# Swapping side chains in a minibinder against hemerythrin

The surface covered by this binder was a mostly helical face of hemerythrin from Burkholderiales, where acidic side chains and histidines lay among hydrophobic patches. The binder, an 87-residue miniprotein, met it with its third and fourth helices. All structures and binding effects here were model predictions, so experiments might show something different.

Target sequence: MSAEHVDELAWNDNLLLGYEPMDAVHREFVAQIASLSQCAEEDLADGLARLHEHLKEHFDAEDALMVQHDFPPRDCHIDEHAAVLKSARDVLALVQEGDVAIGRDFVAHLADWFPGHTTHLDSALAHWMVKRLHGGKPVVLRRHMSFDHGAAELSA

Starting binder: SLDEILAKSDEALKNGDYDEALKLIEEYYEKAKKGASLRQIVKDQMFRQRALQKFYKELHESGGKSEAIKRYIREARKYLRRATKLS

A model of the two together, with the target as the first chain:
Amino acid sequence: MSAEHVDELAWNDNLLLGYEPMDAVHREFVAQIASLSQCAEEDLADGLARLHEHLKEHFDAEDALMVQHDFPPRDCHIDEHAAVLKSARDVLALVQEGDVAIGRDFVAHLADWFPGHTTHLDSALAHWMVKRLHGGKPVVLRRHMSFDHGAAELSA
Amino acid sequence: SLDEILAKSDEALKNGDYDEALKLIEEYYEKAKKGASLRQIVKDQMFRQRALQKFYKELHESGGKSEAIKRYIREARKYLRRATKLS
Repeated sequence: MSAEHVDELAWNDNLLLGYEPMDAVHREFVAQIASLSQCAEEDLADGLARLHEHLKEHFDAEDALMVQHDFPPRDCHIDEHAAVLKSARDVLALVQEGDVAIGRDFVAHLADWFPGHTTHLDSALAHWMVKRLHGGKPVVLRRHMSFDHGAAELSA
Repeated sequence: SLDEILAKSDEALKNGDYDEALKLIEEYYEKAKKGASLRQIVKDQMFRQRALQKFYKELHESGGKSEAIKRYIREARKYLRRATKLS
């Protein structure tokens, strides 16, 4: 069941956060996952290398925002980014040594992981940033993130 | 085998049996640290990353109030940090 949905990660309005810098890099991530899901075996290592570079830029920028703006639940969010980056680097090394299967598994994994990460972690950051940059003007989101208070409790 | 333990933990996660899923991934981690290949470490990490997203979704759906899910999140995060140190 879940594996059948990996090929269905496509951009849709449920992924939209309403904070354009994050939305732009998220659209690129979705495009890269879609491309990797369909790519030939011989293109997998190069595609994963590009994905790793994208993830590093993406997560470094978000981590910097969280630290700079004193985002309260930043520790658990930064931990998630670090773990995904390490996995991306490790998977690339394995694929370069010939382990195509782990590369395919990782792409499917990221497709499964990303909507939850965006909806439940990134949305809280996007809301925080809009408040701090626009005087607290509400962002139109699908299901506001009351969850972010619970995540702050788990940061210790 | 490590593959069998991980497969069972994945099945438990899919079925919403979070206590069993976390018990099995702890067993996987403890056996893996005796000589886990990089492949095994990656599999462990991917599981924990997916588990956390299911837990965050469930916490959101509970309005931030489920103490059971909060516990599951704390457990999954603990192993996320420990497994990154295996490499």

Each mutant was made from the best design so far, called the reference, and compared with it. Swapped residues always belonged to the binder, and their contact partners to the target.

1. After glutamate was put in place of Lys57, the binder likely bound as before. Both side chains rested against the target's His120 from helix 3, which suggested that this contact cared little about charge. The starting design remained the reference.

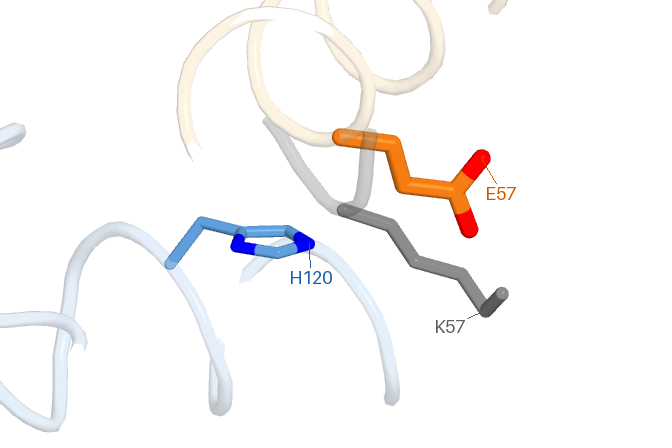
Binder Lys57 (old side chain, gray) and glutamate (new, orange) beside the target's His120 (blue). Dashes in these pictures mark polar contacts in a single prediction; the text goes by what most predictions agree on, which may be fewer bonds.

2. A mutant with arginine in place of Gln49, alanine in place of Tyr56 and glutamine in place of Leu80 was set against the reference, and its predicted binding was far inferior. Arg49 kept glutamine's contacts and added the target's Trp113, but Ala56 no longer reached Leu121. On helix 4, position 80 traded Ala83 for Asp79, and the binder shifted. Losing the large ring may have hurt, though no swap was isolated.

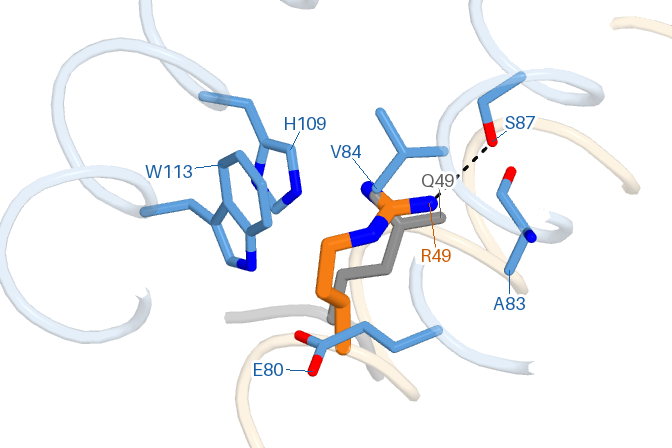
Arginine in place of Gln49, with target Ala83, Ser87, His109 and Trp113.

3. With leucine in place of Arg39, arginine in place of Gln53 and lysine in place of Arg74, predicted affinity decreased sharply. Arg39 had formed a salt bridge with the target's Asp99, Gln53 had hydrogen-bonded to Glu80 and the His117 backbone, and Arg74 had leaned on Leu154. The mutant could not be placed reliably, so the loss of those polar links was only a plausible cause.

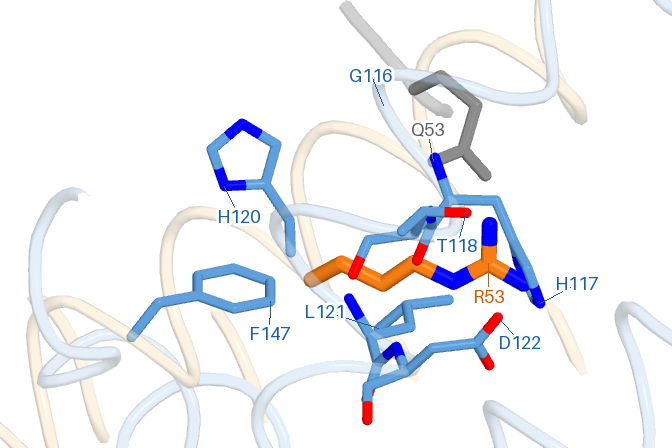
Arginine in place of Gln53, overlaid on the reference pose near target Gly116, His117 and His120.

4. From what the model said, asparagine in place of Leu38, isoleucine in place of Arg39 and tyrosine in place of Leu52 likely diminished binding greatly. On helix 3, Leu38 had covered the target's Asp90 and Leu94, while Leu52 had only grazed Glu80. No trustworthy arrangement emerged. The Asp99 salt bridge had again lost its arginine, but either accompanying swap could have shared the blame.

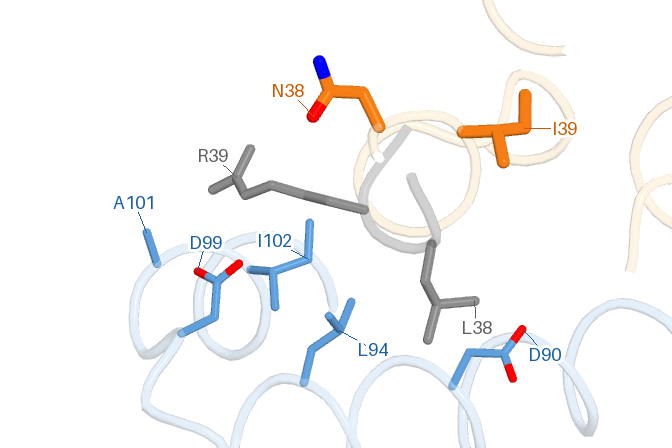
Isoleucine in place of Arg39 and asparagine in place of Leu38, overlaid on the reference pose near target Leu94, Asp99 and Ile102.

5. After lysine alone was put in place of Arg74, the binder likely bound about as well as before. This helix 4 position lost its contact with the target's Leu154 at no apparent cost, pointing to the other two swaps as the trouble in mutant 3. The lysine was not kept.

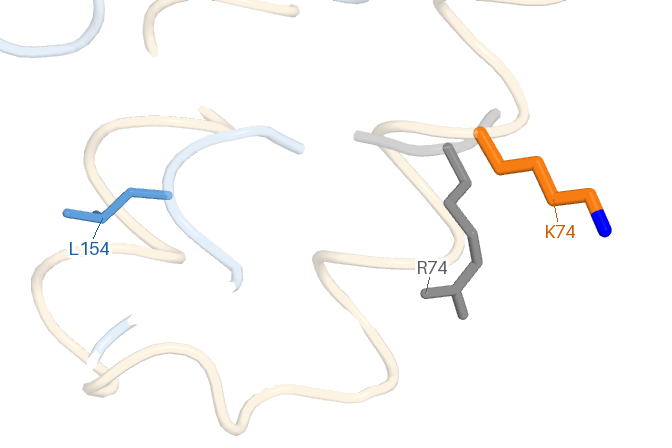
Lysine in place of Arg74, with target Leu154.

6. The mutant with tyrosine in place of Val42 was compared with the reference, and its computed binding was much poorer. Valine had nestled against the target's Asp90, Val91 and Ile102. With tyrosine the model found no convincing placement, probably because the ring was too bulky for that largely hydrophobic patch.

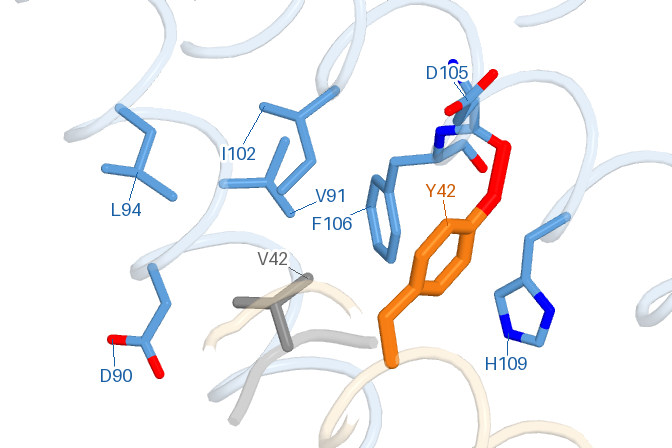
Tyrosine in place of Val42, with target Asp90, Val91, Leu94 and Ile102.

7. As a result of glutamate in place of both Lys43 and Lys57, plus leucine in place of Tyr56, predicted affinity fell steeply. Glu43 and Glu57 only brushed the target's Ile102 and His120, respectively, where the lysines had packed. Leu56 met His120 instead of Leu121, and the binder moved. Since Glu57 alone had been harmless, suspicion fell on positions 43 and 56.

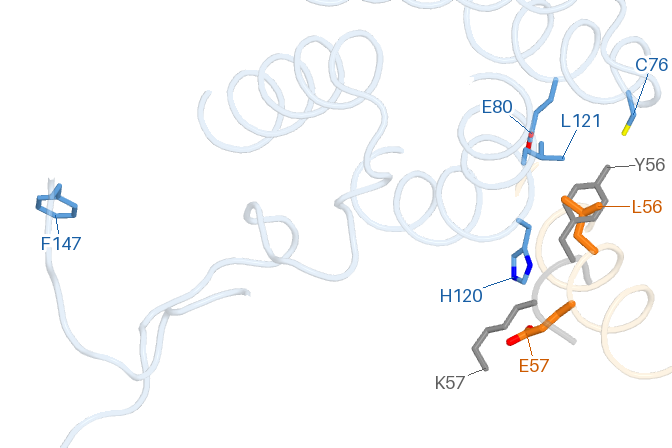
Leucine in place of Tyr56 and glutamate in place of Lys57, with target Glu80, His120 and Leu121.

8. According to the model, arginine in place of Gln45, serine in place of Gln49 and glutamine in place of Arg77 likely enhanced binding. Gln45 had hardly reached the target from helix 3, whereas Arg45 formed a salt bridge with Asp90, hydrogen-bonded to Ser87 and lay against Lys86 despite their like charges. Ser49 gave up glutamine's hydrogen bonds and Gln77 lost a salt bridge to Asp79, while the binder's Tyr56 gained a hydrogen bond to Glu80. The new links may have outweighed the lost ones. All three swaps entered the reference.

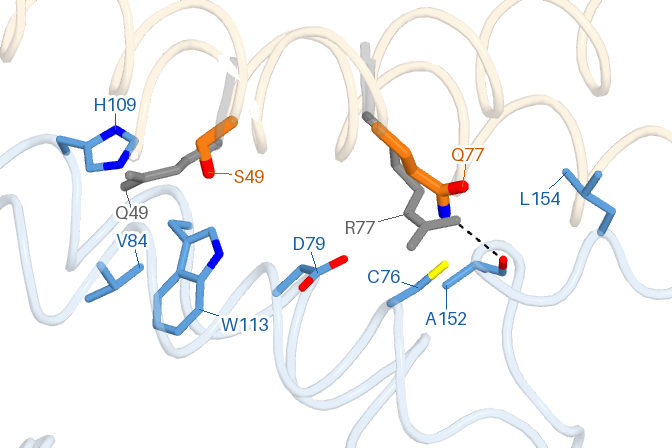
Serine in place of Gln49 and glutamine in place of Arg77, with target Cys76, Asp79, His109 and Trp113.

9. After histidine was put in place of Arg45, tyrosine in place of His60 and asparagine in place of Gly64, the binder was predicted to bind far more loosely. His45 kept the hydrogen bond to the target's Ser87 but lost the Asp90 bridge. The binder shifted, and its Tyr56 let go of Glu80. Tyr60 still met His120 and loop position 64 still had no lasting partner, making the shorter, mostly neutral His45 the likeliest cause.

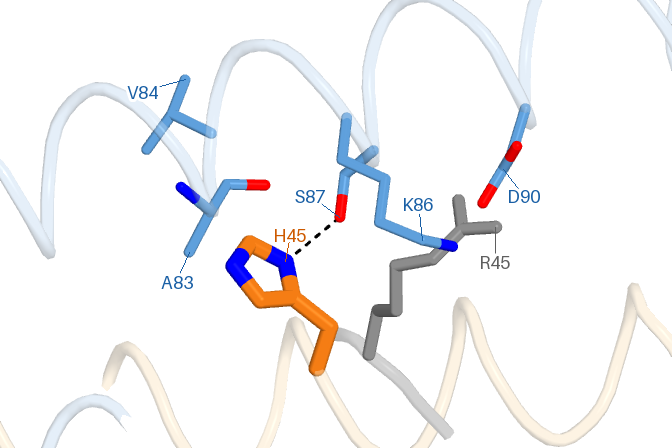
Histidine in place of Arg45, with target Lys86, Ser87 and Asp90.

10. The mutant with methionine in place of Arg48 was set against the reference, and its modelled binding was superior. Neither side chain made lasting contact with the target from this helix 3 position. Elsewhere, the binder's Thr84 picked up Ala82 and its Val42 lost Asp90. These contacts did not explain the gain. Met48 was carried forward.

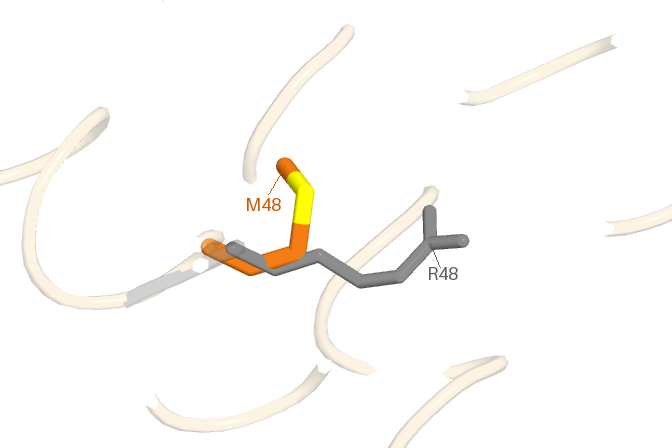
Methionine in place of Arg48, with no target residue near enough to draw.

11. As a result of proline in place of both Gln53 and Lys57, with valine in place of Ile73, expected affinity dropped heavily. Pro53 touched the target's Glu80 but lost glutamine's hydrogen bonds and its packing against Trp113 and Gly116. Pro57 rested on His120, and Val73 lost hold of Leu154. Proline lacks the backbone hydrogen that helices rely on, so two of them may also have distorted helix 3.

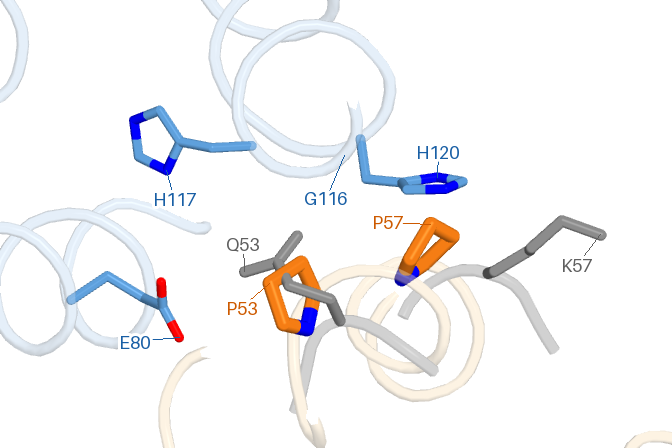
Prolines in place of Gln53 and Lys57, with the reference overlaid on the new pose near target Glu80, His117 and His120.

12. From what the model said, leucine in place of Val42, glutamine in place of Arg45 and methionine in place of Lys57 likely weakened binding severely. In a shifted pose, Leu42 kept the target's Val91 but exchanged Ile102 for Ser87 and Asp90. Gln45 retained only the Ser87 hydrogen bond, and Met57 skimmed Gly116. Extra bulk at position 42 and the missing Asp90 bridge were both plausible causes.

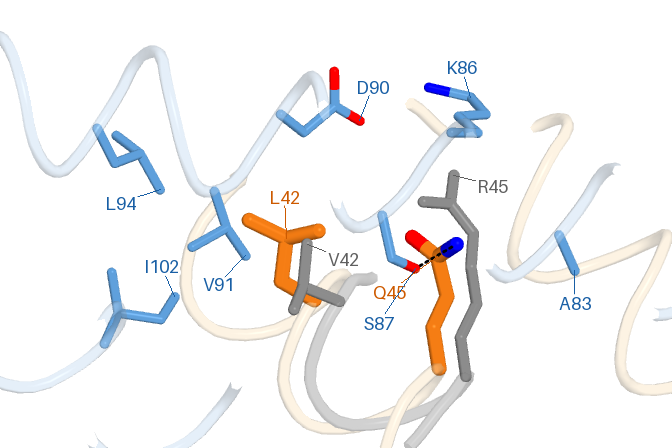
Leucine in place of Val42 and glutamine in place of Arg45, with target Ser87, Asp90, Val91 and Ile102.

13. After glycine was put in place of Ser1, leucine in place of Arg82 and glutamine in place of Lys85, the binder was predicted to bind tighter. Position 1, at the chain's tip, and position 82, on helix 4, had no regular partner before or after, and position 85 still only grazed the target's Lys86. The binder's Thr84 gained packing against Lys86, while its Gln53 lost the hydrogen bond to Glu80. The contacts offered no clear explanation. This mutant became the reference.

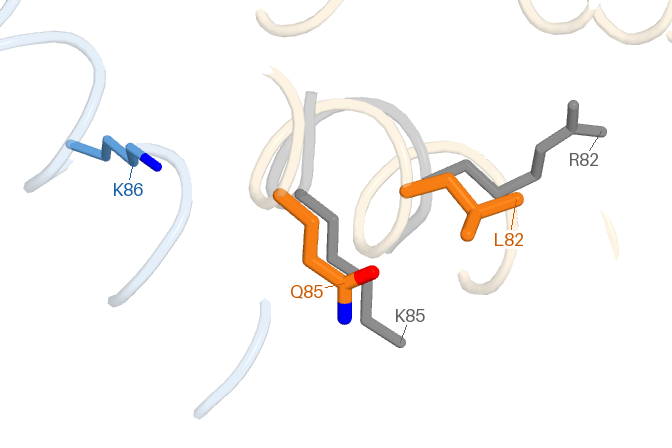
Glutamine in place of Lys85 and leucine in place of Arg82, with target Lys86.

14. The mutant with glycine in place of Val42 was weighed against the reference, and its predicted binding was far inferior. Valine had packed against the target's Val91 and Ile102, and without it no dependable pose appeared. Glycine probably left that patch uncovered and may have loosened the helix. Together with mutant 6, this suggested a narrow size preference.

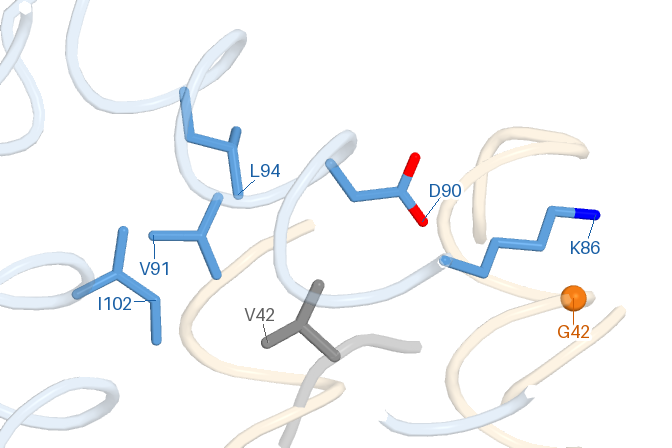
Glycine in place of Val42, overlaid on the reference pose near target Val91, Leu94 and Ile102.

15. With lysine in place of Tyr56, computed affinity decreased. Tyrosine had hydrogen-bonded to the target's Glu80 and packed against Glu80, His120 and Leu121. Lysine offered only a salt bridge to Glu80, and the binder's Gln53 moved its hydrogen bond from the backbone of His117 to that of Trp113. A charge pair apparently could not replace the ring's broad packing, and the swap was dropped.

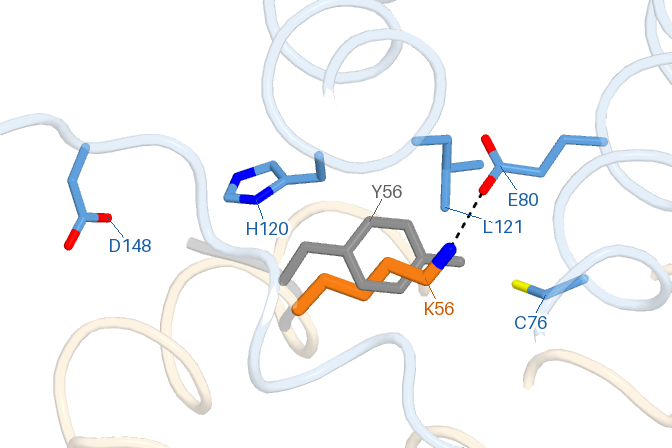
Lysine in place of Tyr56, with target Glu80, His120 and Leu121.

The best design overall was mutant 13, predicted to bind far better than the start. It carried Gly1, Arg45, Met48, Ser49, Gln77, Leu82 and Gln85.

Final binder: GLDEILAKSDEALKNGDYDEALKLIEEYYEKAKKGASLRQIVKDRMFMSRALQKFYKELHESGGKSEAIKRYIREAQKYLRLATQLS

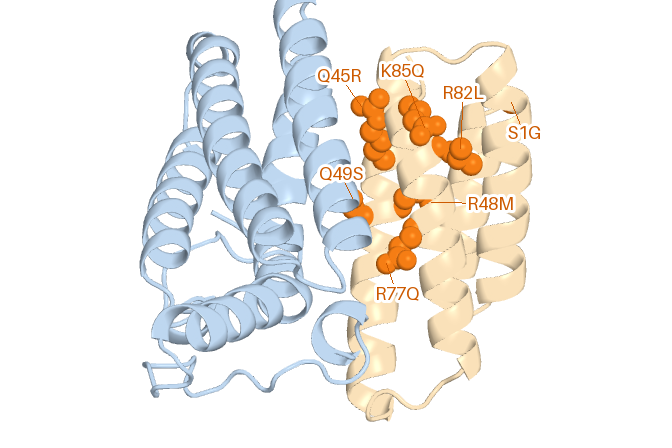
The final complex, with the target pale blue, the binder pale orange and side chains that differ from the start as orange spheres.

For this target, the predictions favored an interface carried by binder helix 3. That meant a compact hydrophobic valine at position 42 against the target's Val91 and Ile102, and a tyrosine at 56 that could hydrogen-bond to Glu80 while covering His120 and Leu121. Single swaps supported both. Combined swaps pointed, less firmly, to arginines at 39 and 45 facing the target's Asp99 and Asp90, and to glutamine at 53 reaching the His117 backbone. The binder's Leu38, Met46, Leu80 and Thr84 added packing, and its Arg81 paired with the target's Asp79, though none was tested alone.

The predictions argued against a very large or absent side chain at 42 and against removing the ring at 56. They probably also disfavored losing either arginine or putting prolines in helix 3. Positions 57 and 74 each tolerated a swap, and some predicted gains came from residues with little or no target contact, which made those worth exploring too.